The target was a putative candidate secreted effector protein from Blumeria graminis f. sp. hordei.

Target sequence: MKFSNTASIATLAGLSLLMPAVYGKLMYECWDSTRFEIETIRYYALHASPENTTVLDPTYDDGKIYGVFHFTKSVNSKENKYSVQTVEKEPFIRLFDMTSLARECHIRDLND

Starting nanobody, numbered sequentially along the chain: EVQLVESGGGLVQAGGSLRLSCVASGITSSGKYMAWYRQPPGNERDWVATIFEDSTSYADSVKGRFTVSRDNAKNTLYLQMNSLEPEDTATYYCWDVLEGIWGQGTLVTVSS

All structures and all verdicts on binding given here were computed from modeled interfaces; none was measured.

### Design 1: L98F

Once L98F was made in the starting nanobody, the interaction with the target was predicted to be strengthened, and the swap was carried forward as the new parent. Position 98 lies in CDR3. The starting nanobody could not be placed on the target with any confidence, so L98 had no reliable contacts to compare. In the new model, F98 sat against the target's A45 and L46, which are helical, and T86 and I93, which lie in strands. These are largely nonpolar neighbors, and the larger, aromatic phenylalanine probably covered them more fully than leucine could.

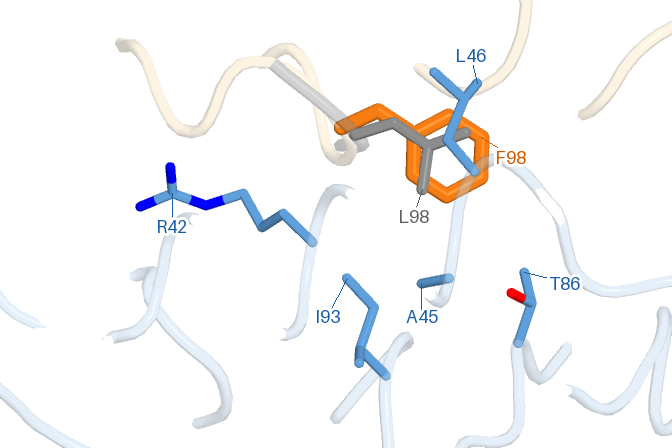
Close-up of L98F, with the old side chain in gray, the new one in orange and the target's residues, including A45, L46, T86 and I93, in blue. Only one of the repeated predictions is pictured each time, with dashes for its possible hydrogen bonds; the text goes by what most predictions agree on, which may be fewer bonds.

### Design 2: S29F

The binding outlook for S29F was likely negative: the design was predicted to be plainly weaker than the parent, which was kept. S29 is in CDR1, and in the parent it made only a marginal contact with the target's L46. The phenylalanine that replaced it had no lasting contact with the target at all. A large hydrophobic side chain can pay off when it is buried against a nonpolar partner, but here F29 found none. The loss of so slight a contact seems a thin explanation for the drop, and the contacts offered no better one.

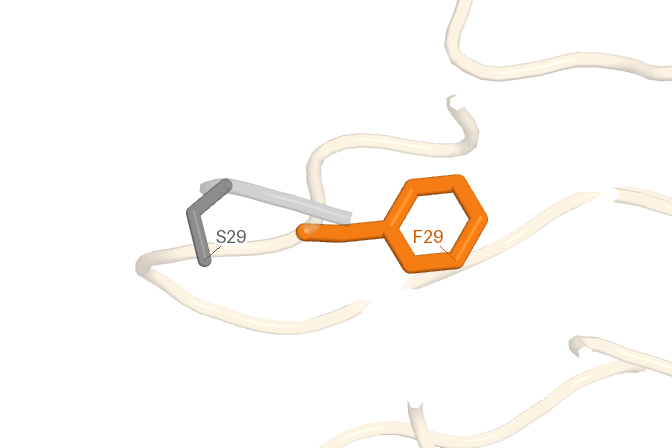
Close-up of S29F, with the old binder laid onto the new pose and no target residue close enough to be drawn.

### Design 3: F98V

The swap examined next was F98V, and its predicted consequence was much worse binding. The parent, with F98, was retained. In that parent the CDR3 phenylalanine rested on the target's A45, L46, T86 and I93. With valine in its place, the model no longer gave a dependable placement of the nanobody, so no surviving contacts could be read. Valine is also hydrophobic, which suggests that hydrophobic character alone was not enough at position 98. The likelier shortfall was size, since valine is much smaller than phenylalanine and has no ring.

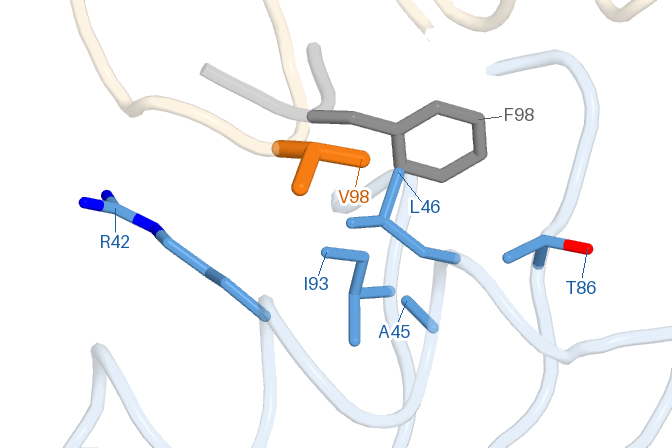
Close-up of F98V near the target's A45, L46, T86 and I93.

### Design 4: G100L

Once G100L was made, the interaction with the target was predicted to be severely undermined, and the parent stayed in place. G100 is in CDR3, and its only listed contact was a faint one with the target's R42. After the swap to leucine, the nanobody could not be docked with confidence. So little contact was at stake that its loss can hardly account for the result. A plausible inference is that the bulk of the new side chain was the problem, because glycine has no side chain and leucine adds a sizable one.

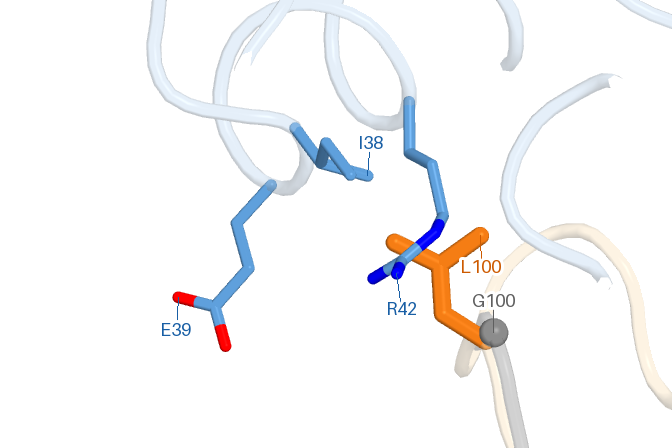
Close-up of G100L, laid onto the earlier design's pose, near the target's I38, E39 and R42.

### Design 5: S57R

The binding outlook for S57R was strongly negative in the prediction, and the swap was not carried forward. S57, in CDR2, hydrogen-bonded to the target's E88 and lay against it. Arginine carries a positive charge, so attraction to the negative E88 might have been expected. Instead, no trustworthy interface was modeled. Opposite charge evidently did not guarantee a better fit. Arginine is far larger than serine, and its size may have outweighed any gain from charge, although the model gave no contacts from which to confirm this.

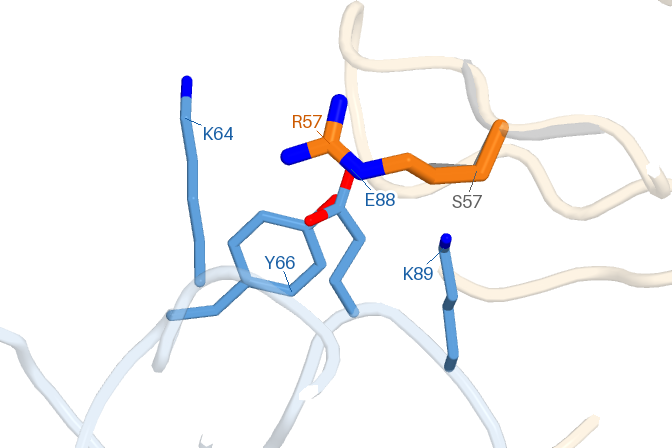
Close-up of S57R, laid onto the earlier design's pose, near the target's K64, Y66, E88 and K89.

### Design 6: S57N

The same CDR2 position was then changed by S57N, for which binding was predicted to improve. This design became the parent, now carrying L98F and S57N. Like the serine before it, N57 hydrogen-bonded to the target's E88 and rested against it. Elsewhere, the binder's W47 gave up its contact with the target's K89, so the gain did not come from a longer list of contacts. Asparagine is polar, uncharged and only modestly larger than serine. It may therefore have suited E88 better while keeping the same kind of interaction, but the contacts alone did not show why it ranked higher.

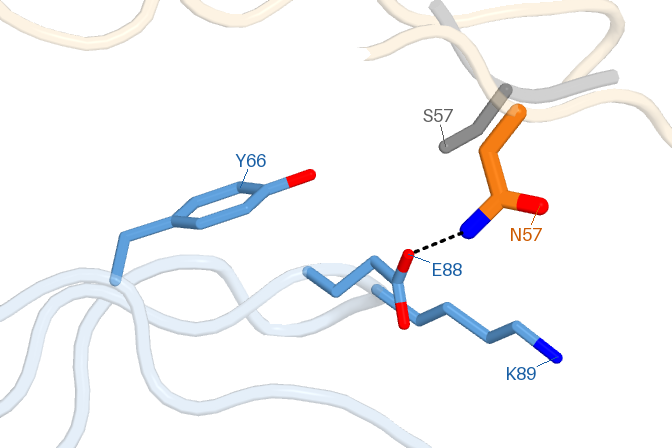
Close-up of S57N near the target's Y66, E88 and K89.

### Design 7: Y33H

Once Y33H was made, the interaction was predicted to be badly undermined, and the parent was left unchanged. Y33 is in CDR1 and did two jobs in the parent. Its side chain lay against the target's Y66, T86 and F92, and it also hydrogen-bonded to the backbone of V87 and E88. With histidine, no confident placement remained. Histidine is aromatic and can form hydrogen bonds, yet it is smaller and more polar than tyrosine. It probably could not supply the same combination of broad nonpolar contact and hydrogen bonding.

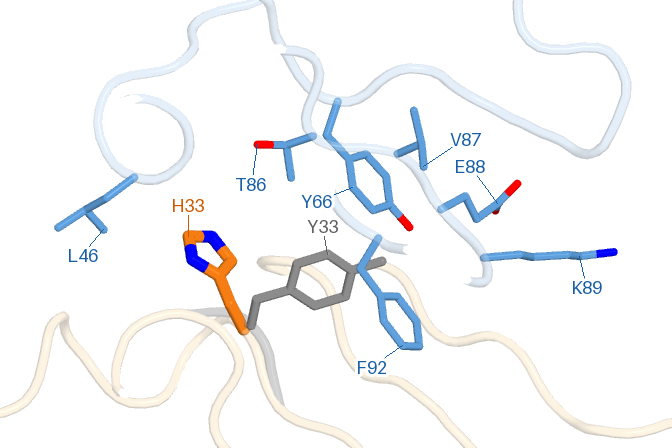
Close-up of Y33H, laid onto the earlier design's pose, near the target's Y66, T86, V87, E88 and F92.

### Design 8: G100S

The binding outlook for G100S was likely negative, and by a large margin, so the parent was kept. As before, G100 in CDR3 made only a slight contact with the target's R42. Serine is among the smallest side chains and is polar, which makes this a much gentler change than leucine at the same position. Even so, the model lost its confident placement of the nanobody. This suggests that position 100 had little tolerance for any side chain, whether greasy or polar.

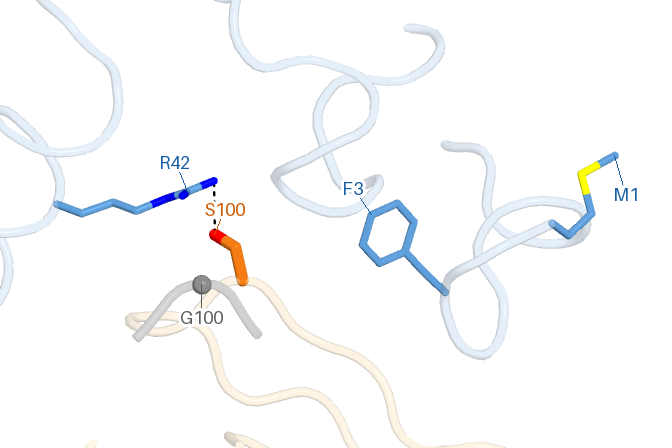
Close-up of G100S near the target's M1, F3 and R42.

### Design 9: Y33E

For Y33E, binding was predicted to become far worse, and the swap was dropped. The parent's CDR1 tyrosine covered the target's Y66, T86 and F92 and hydrogen-bonded to the backbone of V87 and E88. Glutamate left no reliable interface. It has no aromatic ring to set against Y66 and F92, and it brings a negative charge close to the target's own negative E88. Either the missing ring or the added charge could have contributed, and this design could not separate them.

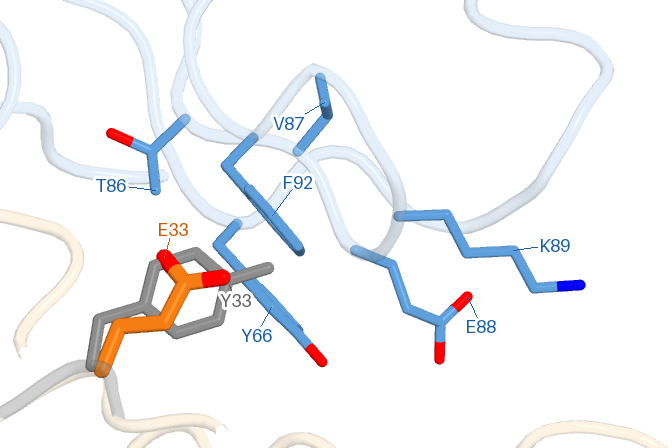
Close-up of Y33E, laid onto the earlier design's pose, near the target's Y66, T86, V87, E88 and F92.

### Design 10: G100D

Once G100D was made, the interaction with the target was predicted to be greatly weakened, and the parent stood. G100 had only its light contact with the target's R42 to lose. A negative aspartate near a positive arginine might look like an opportunity for a favorable charge pair, but no confident interface was modeled. As with leucine and serine at this position, the simplest inference is that adding a side chain cost more than its chemistry could return.

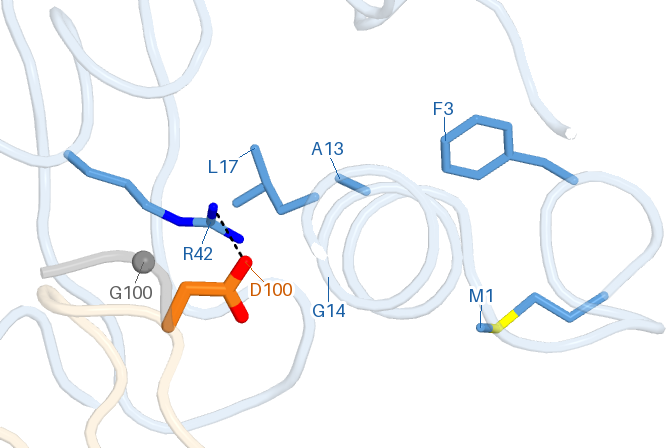
Close-up of G100D near the target's M1, F3, A13, G14, L17 and R42.

### Design 11: S29F

S29F was made again, this time in the parent that carried N57, and the outlook was likely positive. Predicted binding improved, and the design became the parent, with L98F, S57N and S29F together. Neither S29 nor F29 had a lasting contact with the target, so the CDR1 side chain did not earn the gain by direct contact. The nanobody's modeled placement did shift, which may have adjusted contacts elsewhere. The same swap had been predicted to weaken binding when position 57 was serine, so its effect appeared to depend on the surrounding design. Why it did so was not explained by the contacts.

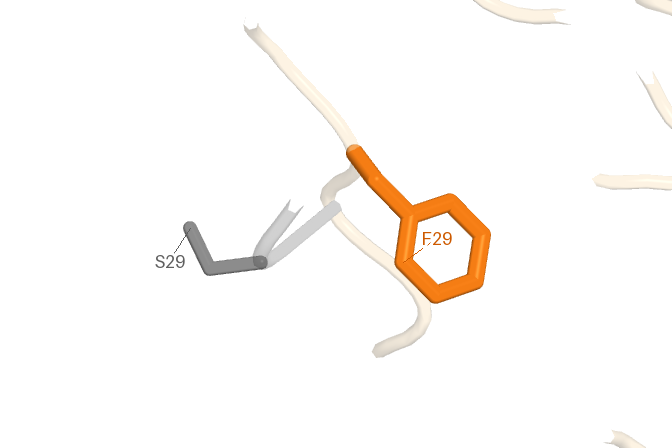
Close-up of S29F, with the old binder laid onto the new pose and no target residue close enough to be drawn.

### Design 12: K32M

For K32M, binding was predicted to worsen, plainly but not drastically, and the parent was retained. K32 is in CDR1 and only brushed the target's L46. M32 did the same, so trading a charged side chain for a nonpolar one brought no firmer hold on this leucine. The visible loss was elsewhere: the binder's S55, in CDR2, no longer rested against the target's Y66. That loss may have contributed to the weaker prediction, though how the swap caused it was unclear.

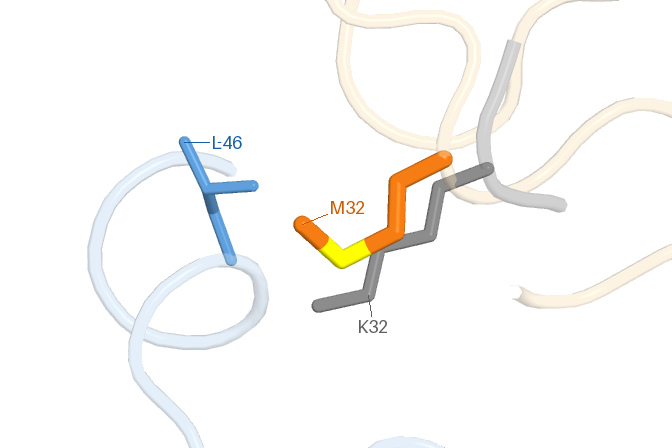
Close-up of K32M near the target's L46.

### Design 13: Y33D

Once Y33D was made, the interaction was predicted to be heavily undermined, and the swap was not kept. Y33 still spanned the target's Y66, T86 and F92 in the parent and hydrogen-bonded to the backbone of V87 and E88. Aspartate is short, negatively charged and without a ring, and no dependable interface was modeled with it. Like histidine and glutamate before it, it could not stand in for tyrosine's large aromatic surface and hydroxyl group, which is the most economical reading of all three results.

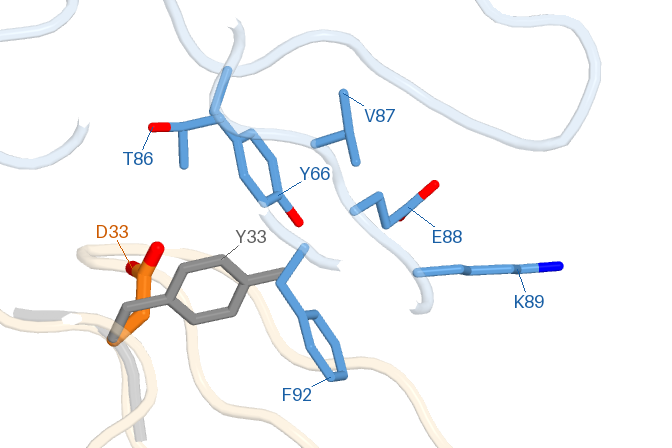
Close-up of Y33D, laid onto the earlier design's pose, near the target's Y66, T86, V87, E88 and F92.

### Design 14: G100K

The binding outlook for G100K was strongly negative in the prediction, and the parent remained. In this parent, the backbone of G100 hydrogen-bonded to the target's S16. With lysine, the confident placement was lost, and that hydrogen bond could no longer be relied on. Lysine's backbone could in principle form a similar bond, so the long, charged side chain was the more likely source of trouble. Nonpolar, small polar, negative and positive replacements had now all been predicted to fail at this position.

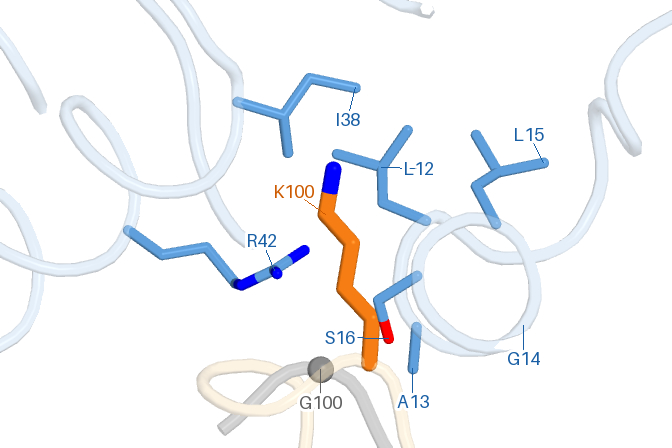
Close-up of G100K, laid onto the earlier design's pose, near the target's A13, G14, S16 and R42.

### Design 15: W95L

The swap tested here was W95L, and binding was predicted to be much worse, so it was not carried forward. W95, in CDR3, lay against the target's A13 and F92. Leucine kept the hydrophobic character but gave up the large aromatic surface, and the model no longer placed the nanobody with confidence. The likely inference is that leucine could not cover this nonpolar patch as well as tryptophan did.

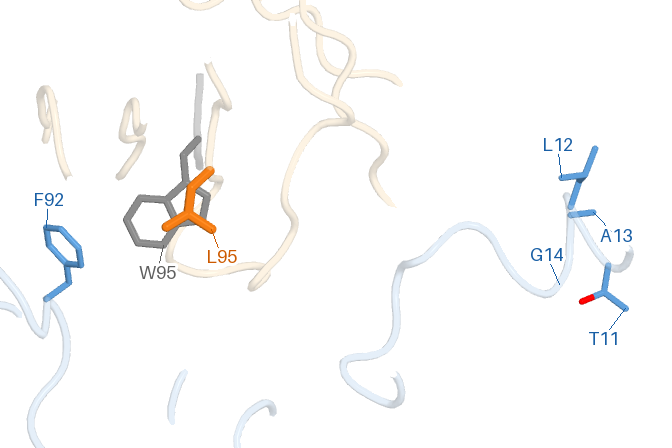
Close-up of W95L near the target's T11, L12, A13, G14 and F92.

### Design 16: F98L

Once F98L was made, returning position 98 to its original leucine, the interaction was predicted to be far weaker, and the parent was kept. This time an interface could still be read. L98 held on to the target's A45 and L46 but lost T86 and I93. The modeled placement also shifted, and other binder contacts went with it: Y33 with T86, S55 with Y66, and W95 with F92. Leucine's smaller, non-aromatic side chain probably could not bridge the whole patch that phenylalanine had covered.

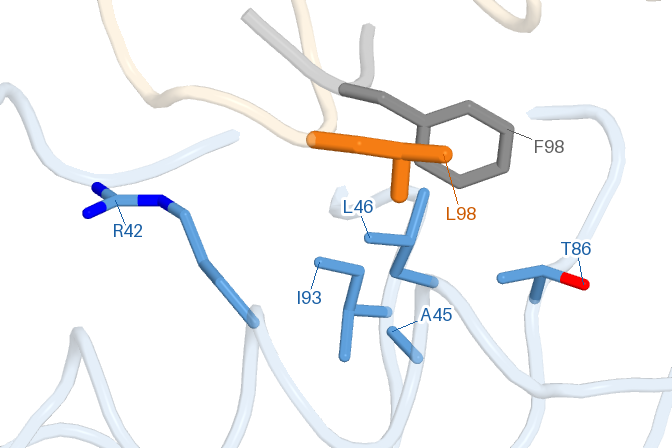
Close-up of F98L near the target's A45, L46, T86 and I93.

### Best design

The best design overall was the parent from Design 11, carrying S29F, S57N and L98F. It was predicted to bind far better than the starting nanobody, with moderate confidence in its modeled interface.

Final nanobody: EVQLVESGGGLVQAGGSLRLSCVASGITFSGKYMAWYRQPPGNERDWVATIFEDSTNYADSVKGRFTVSRDNAKNTLYLQMNSLEPEDTATYYCWDVFEGIWGQGTLVTVSS

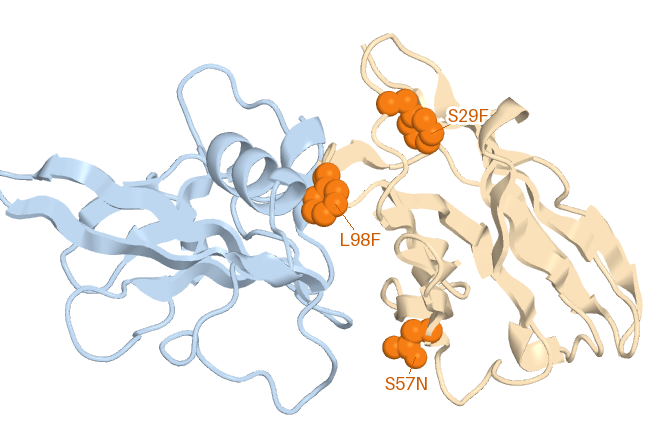
The whole final complex, with the target in pale blue, the binder in pale orange and the side chains that differ from the start shown as orange spheres.

### What this target favored

The predictions favored a broad aromatic and nonpolar surface, with a few polar contacts at its edge. Position 98 called for phenylalanine, set against A45, L46, T86 and I93; valine and leucine were both predicted to be much weaker. Position 95 favored tryptophan over leucine, against A13 and F92. Position 33 favored tyrosine, which combined contact with Y66, T86 and F92 with hydrogen bonds to the backbone of V87 and E88. Histidine, glutamate and aspartate were poor substitutes.

Position 57, beside E88, favored a compact, uncharged polar side chain. Asparagine was preferred to serine, while arginine was predicted to be costly despite its opposite charge. Position 100 was best left as glycine, whose backbone reached S16, since every side chain tried there was predicted to be very harmful.

Position 29 calls for caution. Phenylalanine was predicted to hurt with S57 and to help with N57, without touching the target in a lasting way in either case. Position 32 was better left as lysine than changed to methionine.

Other binder residues also contributed modeled contacts but were never varied: Y37 with E90, T50 with F92, F52 with Y66, V97 with F92 and I93, and W102 with T11, A13 and G14. Keeping them is a reasonable default, not a tested lesson. Above all, the predictions advise against shrinking the central aromatic residues, putting acidic groups at position 33, or adding any side chain at position 100.